User: How does a binder grip a surface where greasy side chains lie among acidic ones? My target is an acyl carrier protein from Alphaproteobacteria, and my binder is a nanobody, each numbered sequentially.

Target: MTTPLTDAETLRAWLKSYISAVLDLEADTVSTAVPFDSYGLDSVEAVIMAGVMEEEFSIRIDPTMVFEDPSIDGLVKALQGAGLVR

Starting nanobody: QVQLVESGGGLVQAGGSLRLSCAASGFAVSDVHSRWYRQAPGKEREWVAAILSGGGSTYYADSVKGRFTISRDNAKNTVYLQMNSLKPEDTAVYYCNVLRRGPDGPFEKYWGQGTQVTVSA

Expert: It has to cover the nonpolar patches without stranding a charge. All structures and binding effects here are computed, not measured.

The site is mostly helical. The binder's Trp47, Leu52 and Tyr59 cover the target's stretch from Val44 to Val52, while its Leu99 and Phe107 meet target Tyr18. Binder Arg35 and Lys109 pair with target Glu45 and Asp24. This design is the initial baseline.

User: Tighter or looser binding after His33 to Phe with Gly54 to Ala?

Expert: Neither, really, as predicted, so the baseline stays. In CDR1, Phe33 rests on target Val52 just as histidine does. In CDR2, Ala54 gains a backbone hydrogen bond to target Glu55, without evident benefit.

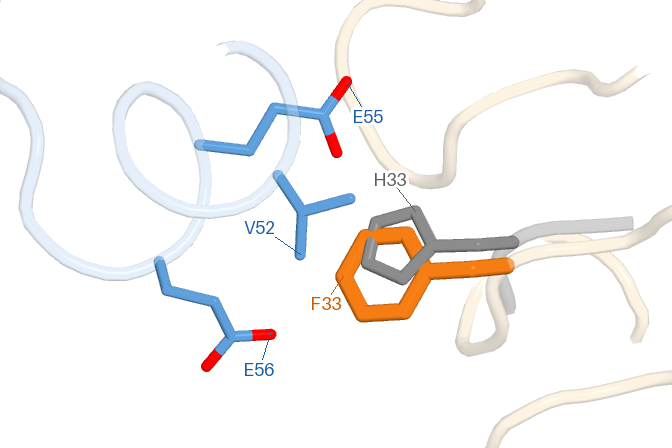
His33 to Phe near target Val52, Glu55 and Glu56, with the old side chain gray, the new one orange and target residues blue. Throughout, dashed lines are the polar contacts of just the one model drawn; the description keeps to bonds found in a majority of the models.

User: How does Tyr59 to Asp affect the favourability of binding?

Expert: It is predicted to go down. This CDR2 tyrosine lies against target Val47 and Ile48, and the variant cannot be placed reliably. A small carboxylate is probably poor cover for those nonpolar residues.

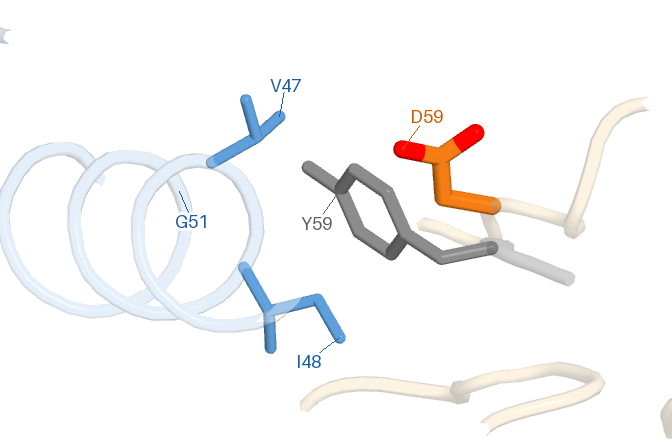
Tyr59 to Asp, with target Val47, Ile48 and Gly51.

User: Would ordering Arg35 to Tyr with Tyr59 to Asn give me a better binder?

Expert: No, the prediction is a worse one, with an uncertain binding position. Besides pairing with Glu45, Arg35 in CDR1 hydrogen-bonds to target Tyr18 and touches Val22. Losing its charge or the ring at 59 could be responsible.

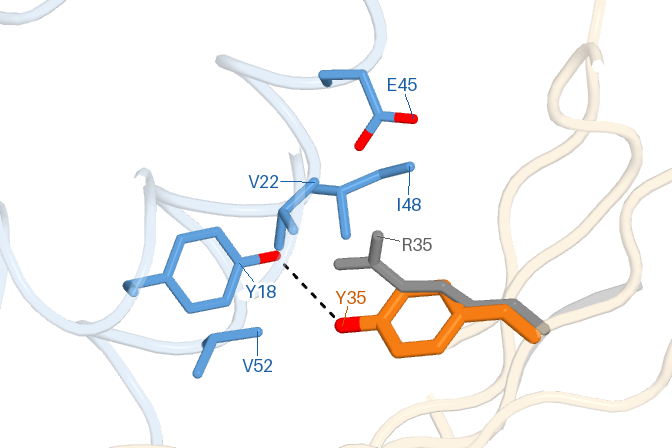
Arg35 to Tyr, with target Tyr18, Val22 and Glu45.

User: Is the variant with Arg35 to Asn and Ala50 to Val stronger than the baseline?

Expert: No, it is predicted to be far weaker, and no dependable complex emerges. Asparagine cannot replace the salt bridge to Glu45. Valine might also crowd CDR2, where Ala50 only grazes target Ile48, but the effects cannot be separated.

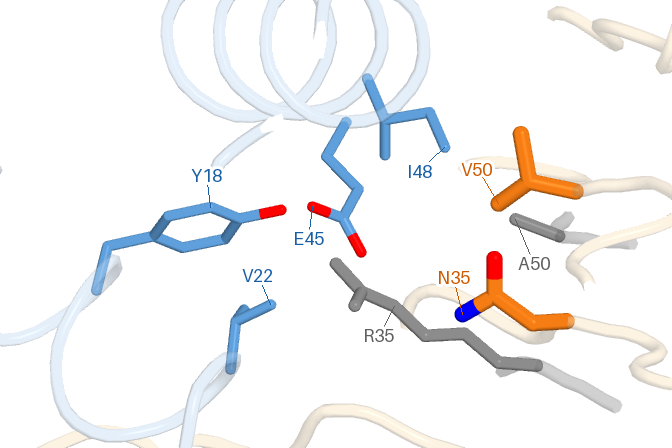
Arg35 to Asn and Ala50 to Val, with target Tyr18, Glu45 and Ile48.

User: Stronger or weaker with Ser53 to Asp and Gly55 to Asp?

Expert: Weaker, by prediction. Both original CDR2 residues skim target Glu55, and both aspartates put negative charge beside it. Repulsion seems to outweigh gains elsewhere, including a hydrogen bond from binder Tyr37 to target Glu45.

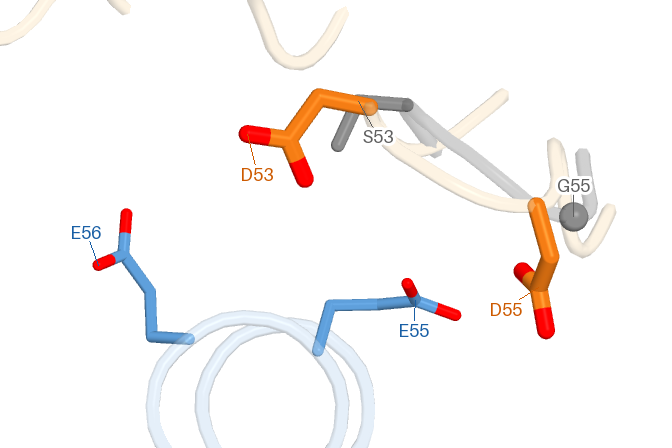
Ser53 to Asp and Gly55 to Asp, with target Glu55 and Glu56.

User: Tighter or looser after Gly54 to Arg?

Expert: The predictions say neither. Where glycine hardly meets target Glu55, arginine makes hydrogen bonds involving the backbone. It forms no salt bridge, which may be why its charge adds little.

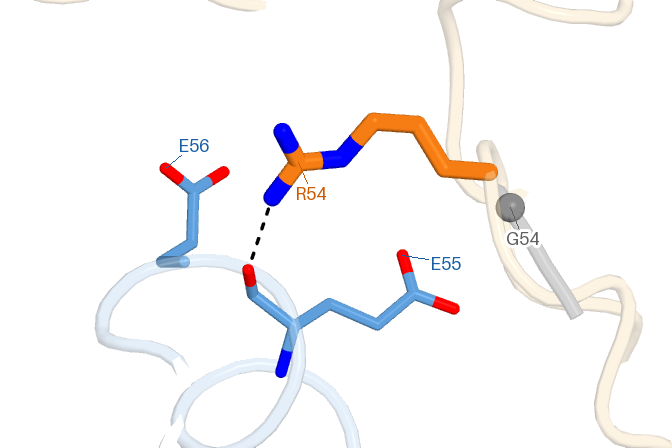
Gly54 to Arg, with target Glu55 and Glu56.

User: What happens to favourability with Gly55 to His and Phe107 to Leu?

Expert: Computed favourability falls, and the docking becomes uncertain. Phe107 in CDR3 nestles against target Trp14, Ser17 and Tyr18, with a backbone hydrogen bond to Ser17. Leucine may fill that aromatic niche poorly, though the histidine could also contribute.

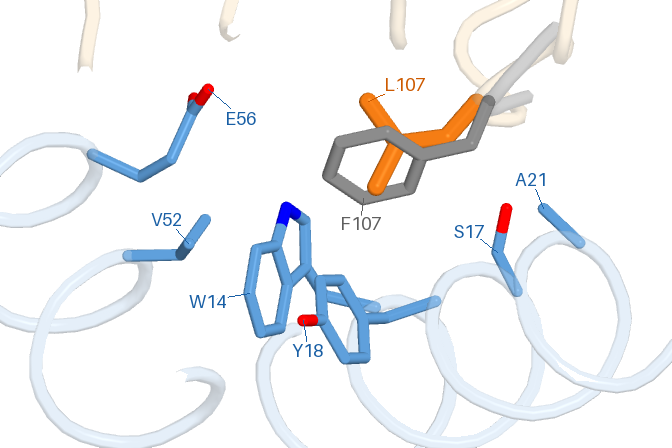
Phe107 to Leu, with target Trp14, Ser17 and Tyr18.

User: Would Leu99 to Asp with Phe107 to Ile be a better binder to order?

Expert: No, expect a far worse one, with no trustworthy placement. Both original CDR3 side chains press on target Tyr18. Adding a charge there while removing a ring plausibly undoes that packing.

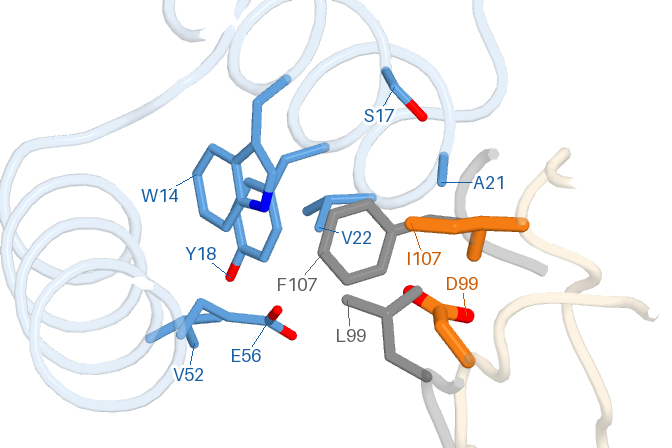
Leu99 to Asp and Phe107 to Ile, laid onto the earlier design's pose, with target Trp14, Ser17 and Tyr18.

User: Is the Pro106 to Tyr variant stronger than the baseline?

Expert: No, it is modelled as equivalent. Either residue at this CDR3 position only brushes target Ser17, so the ring finds little to cover. Binder Arg101 gains a salt bridge to target Glu56, with no net benefit.

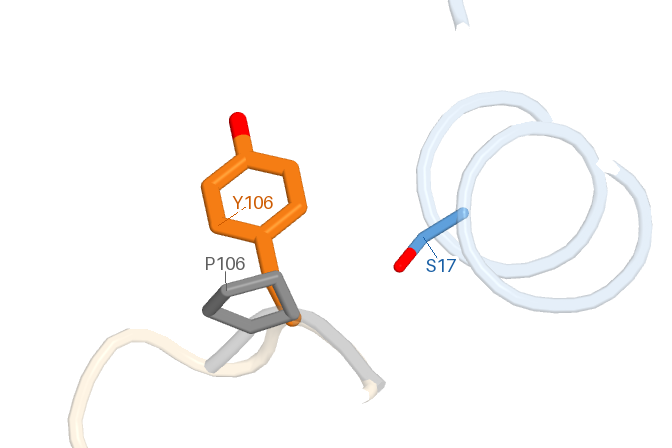
Pro106 to Tyr, with target Ser17.

User: Is Tyr59 to Glu stronger or weaker?

Expert: Predicted weaker. Glutamate reaches target Ile48 but loses Val47, and binder Leu52 slips off target Val52. The Arg101 bridge to Glu56 appears again, but apparently cannot offset the thinner nonpolar packing.

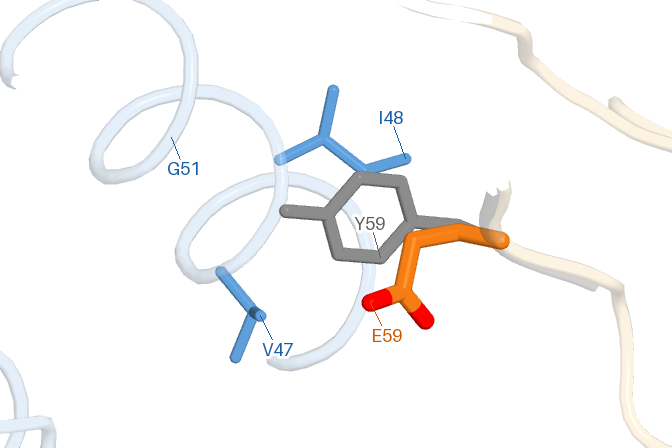
Tyr59 to Glu, with target Val47, Ile48 and Gly51.

User: Tighter or looser after Gly54 to Asn?

Expert: Neither, in the model. Asparagine adds packing and a backbone hydrogen bond with target Glu55. As with alanine and arginine here, extra contact brings no clear gain.

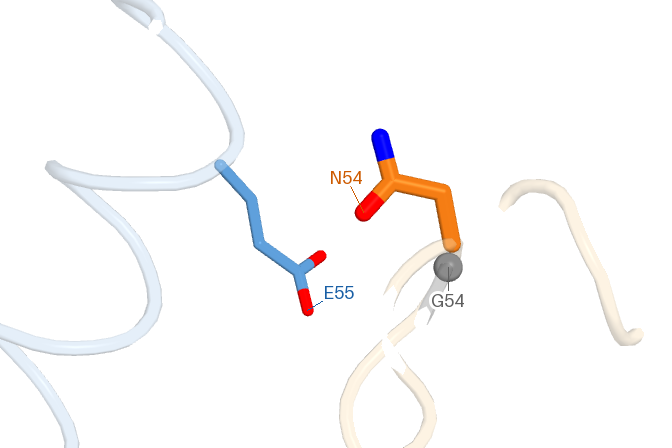
Gly54 to Asn, with target Glu55.

User: How does favourability respond to Tyr59 to Ile?

Expert: The prediction is a drop. Isoleucine keeps target Ile48 but misses Val47. Binder Arg35 loses its hydrogen bond to Tyr18, although Tyr37 and Leu99 gain contacts. Greasiness alone seems insufficient at 59, so tyrosine's size and shape probably matter.

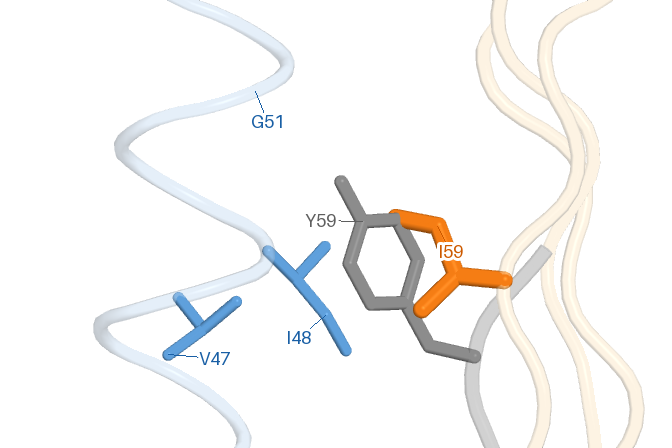
Tyr59 to Ile, with target Val47, Ile48 and Gly51.

User: Would ordering Ser53 to Gly with Phe107 to Lys improve on what I have?

Expert: No, it is predicted to bind far worse, with no convincing arrangement on the target. Ser53 has little contact to lose, so I suspect the lysine, which brings a flexible, charged chain to the niche by Trp14 and Tyr18.

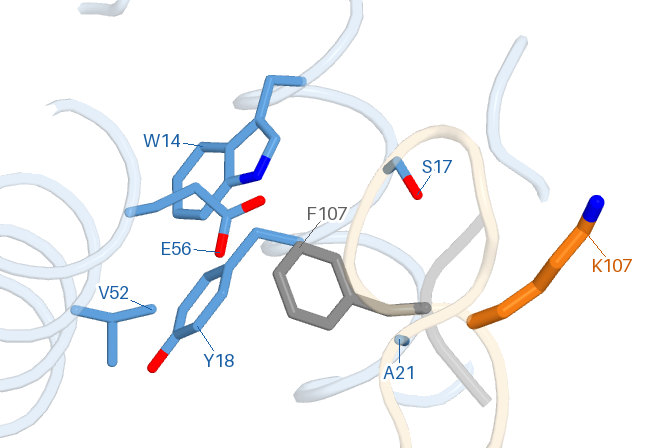
Phe107 to Lys, with target Trp14, Ser17 and Tyr18.

User: Is Ser53 to Arg with Phe107 to Leu stronger than the baseline?

Expert: No, far weaker by prediction, and again its placement is unreliable. Every variant lacking Phe107 fares badly, which suggests the ring matters. Each carries another edit, though, and here arginine at 53 may add to the damage.

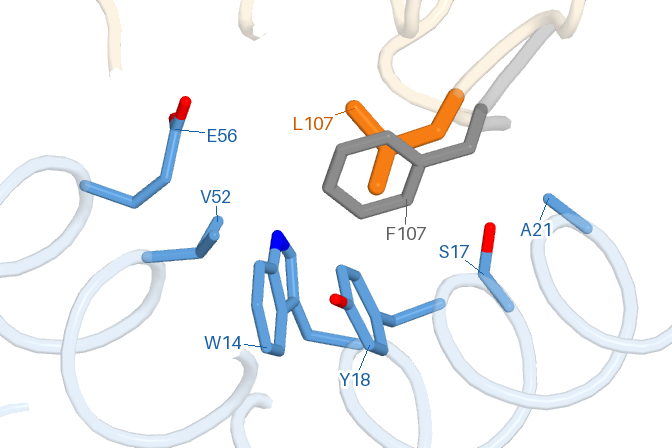
Phe107 to Leu, with target Trp14, Tyr18 and Ala21.

User: Stronger or weaker with Gly55 to Arg?

Expert: Predicted stronger, and it becomes the baseline. Glycine scarcely reaches target Glu55, whereas arginine lies along it and forms salt bridges with both Glu54 and Glu55. Placement of the charge seems decisive, since arginine at 54 makes no such bridges.

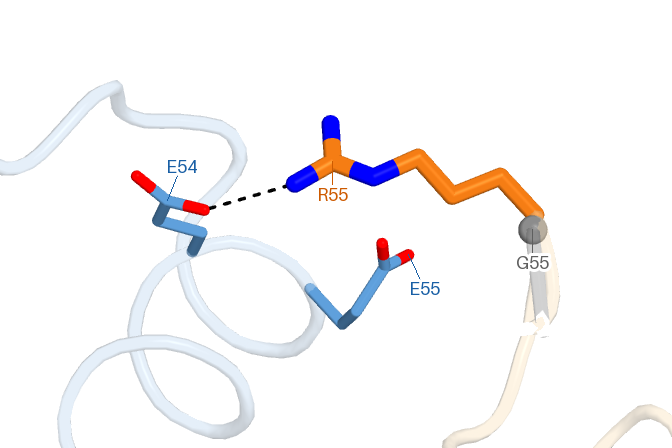
Gly55 to Arg, with target Glu54 and Glu55.

User: Tighter or looser after Ser53 to Gly and Pro106 to Glu?

Expert: Tighter, as computed, so both edits join Arg55 in the baseline. Glu106 hydrogen-bonds to target Ser17, which proline only brushes. Gly53 stays marginal, but may let the loop adjust, as Arg55 gains a backbone hydrogen bond to Glu55. Either edit could be responsible.

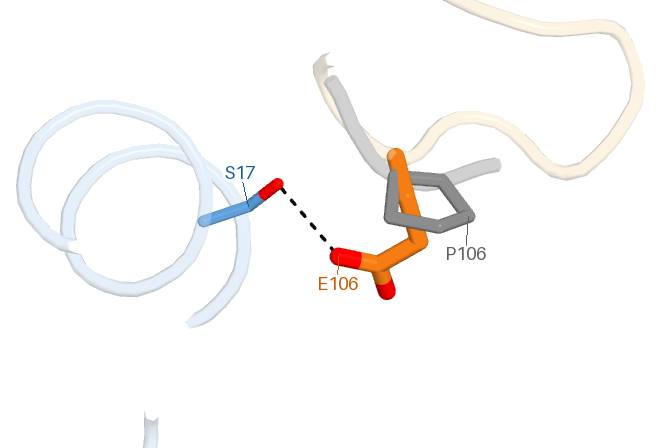
Pro106 to Glu, with target Ser17.

User: How is favourability affected by Arg101 to Leu with Glu106 to Ile?

Expert: It is predicted to rise, and this becomes the baseline. In CDR3, Arg101 by now has a salt bridge to target Glu56, and leucine simply rests against that residue. Ile106 gives up the hydrogen bond to Ser17. The contacts do not explain the gain.

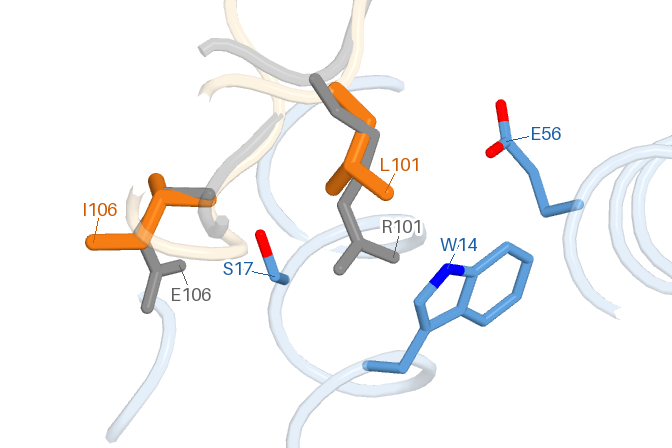
Arg101 to Leu and Glu106 to Ile, with target Trp14, Ser17 and Glu56.

User: Which design is best overall?

Expert: That one, carrying Gly53, Arg55, Leu101 and Ile106. It is predicted to bind far better than the start, with a confidently modelled interface.

Final nanobody: QVQLVESGGGLVQAGGSLRLSCAASGFAVSDVHSRWYRQAPGKEREWVAAILGGRGSTYYADSVKGRFTISRDNAKNTVYLQMNSLKPEDTAVYYCNVLRLGPDGIFEKYWGQGTQVTVSA

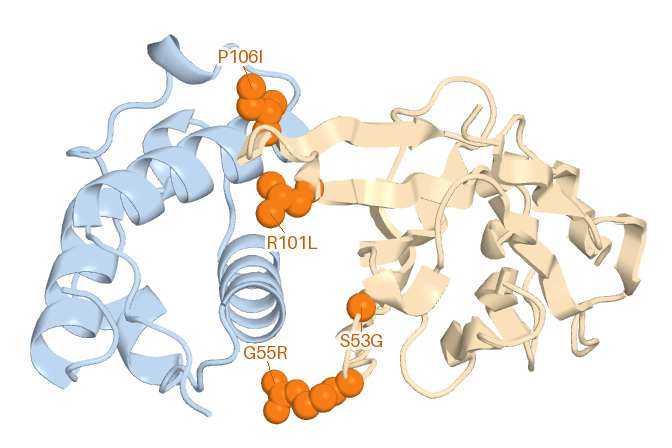
The final complex, with the target pale blue, the binder pale orange and side chains that differ from the start as orange spheres.

User: So what does this target want from a binder?

Expert: The predictions favor nonpolar cover with well-placed positive charges. On the binder, that means Tyr59 over target Ile48, Phe107 against Trp14 and Tyr18, Leu99 beside Tyr18, Arg35 at Glu45, and Arg55 at Glu54 and Glu55. Only 55 and 59 among these are tested through single edits. Binder Trp47, Leu52 and Lys109 keep contacts in the final complex but are never varied.

Binder position 54 is tolerant, and the best design has glycine at 53 and nonpolar residues at 101 and 106, though their separate contributions are unknown. The predictions argue against acids facing target Glu55, charges on the nonpolar patches, and giving up Arg35 or the rings at 59 and 107.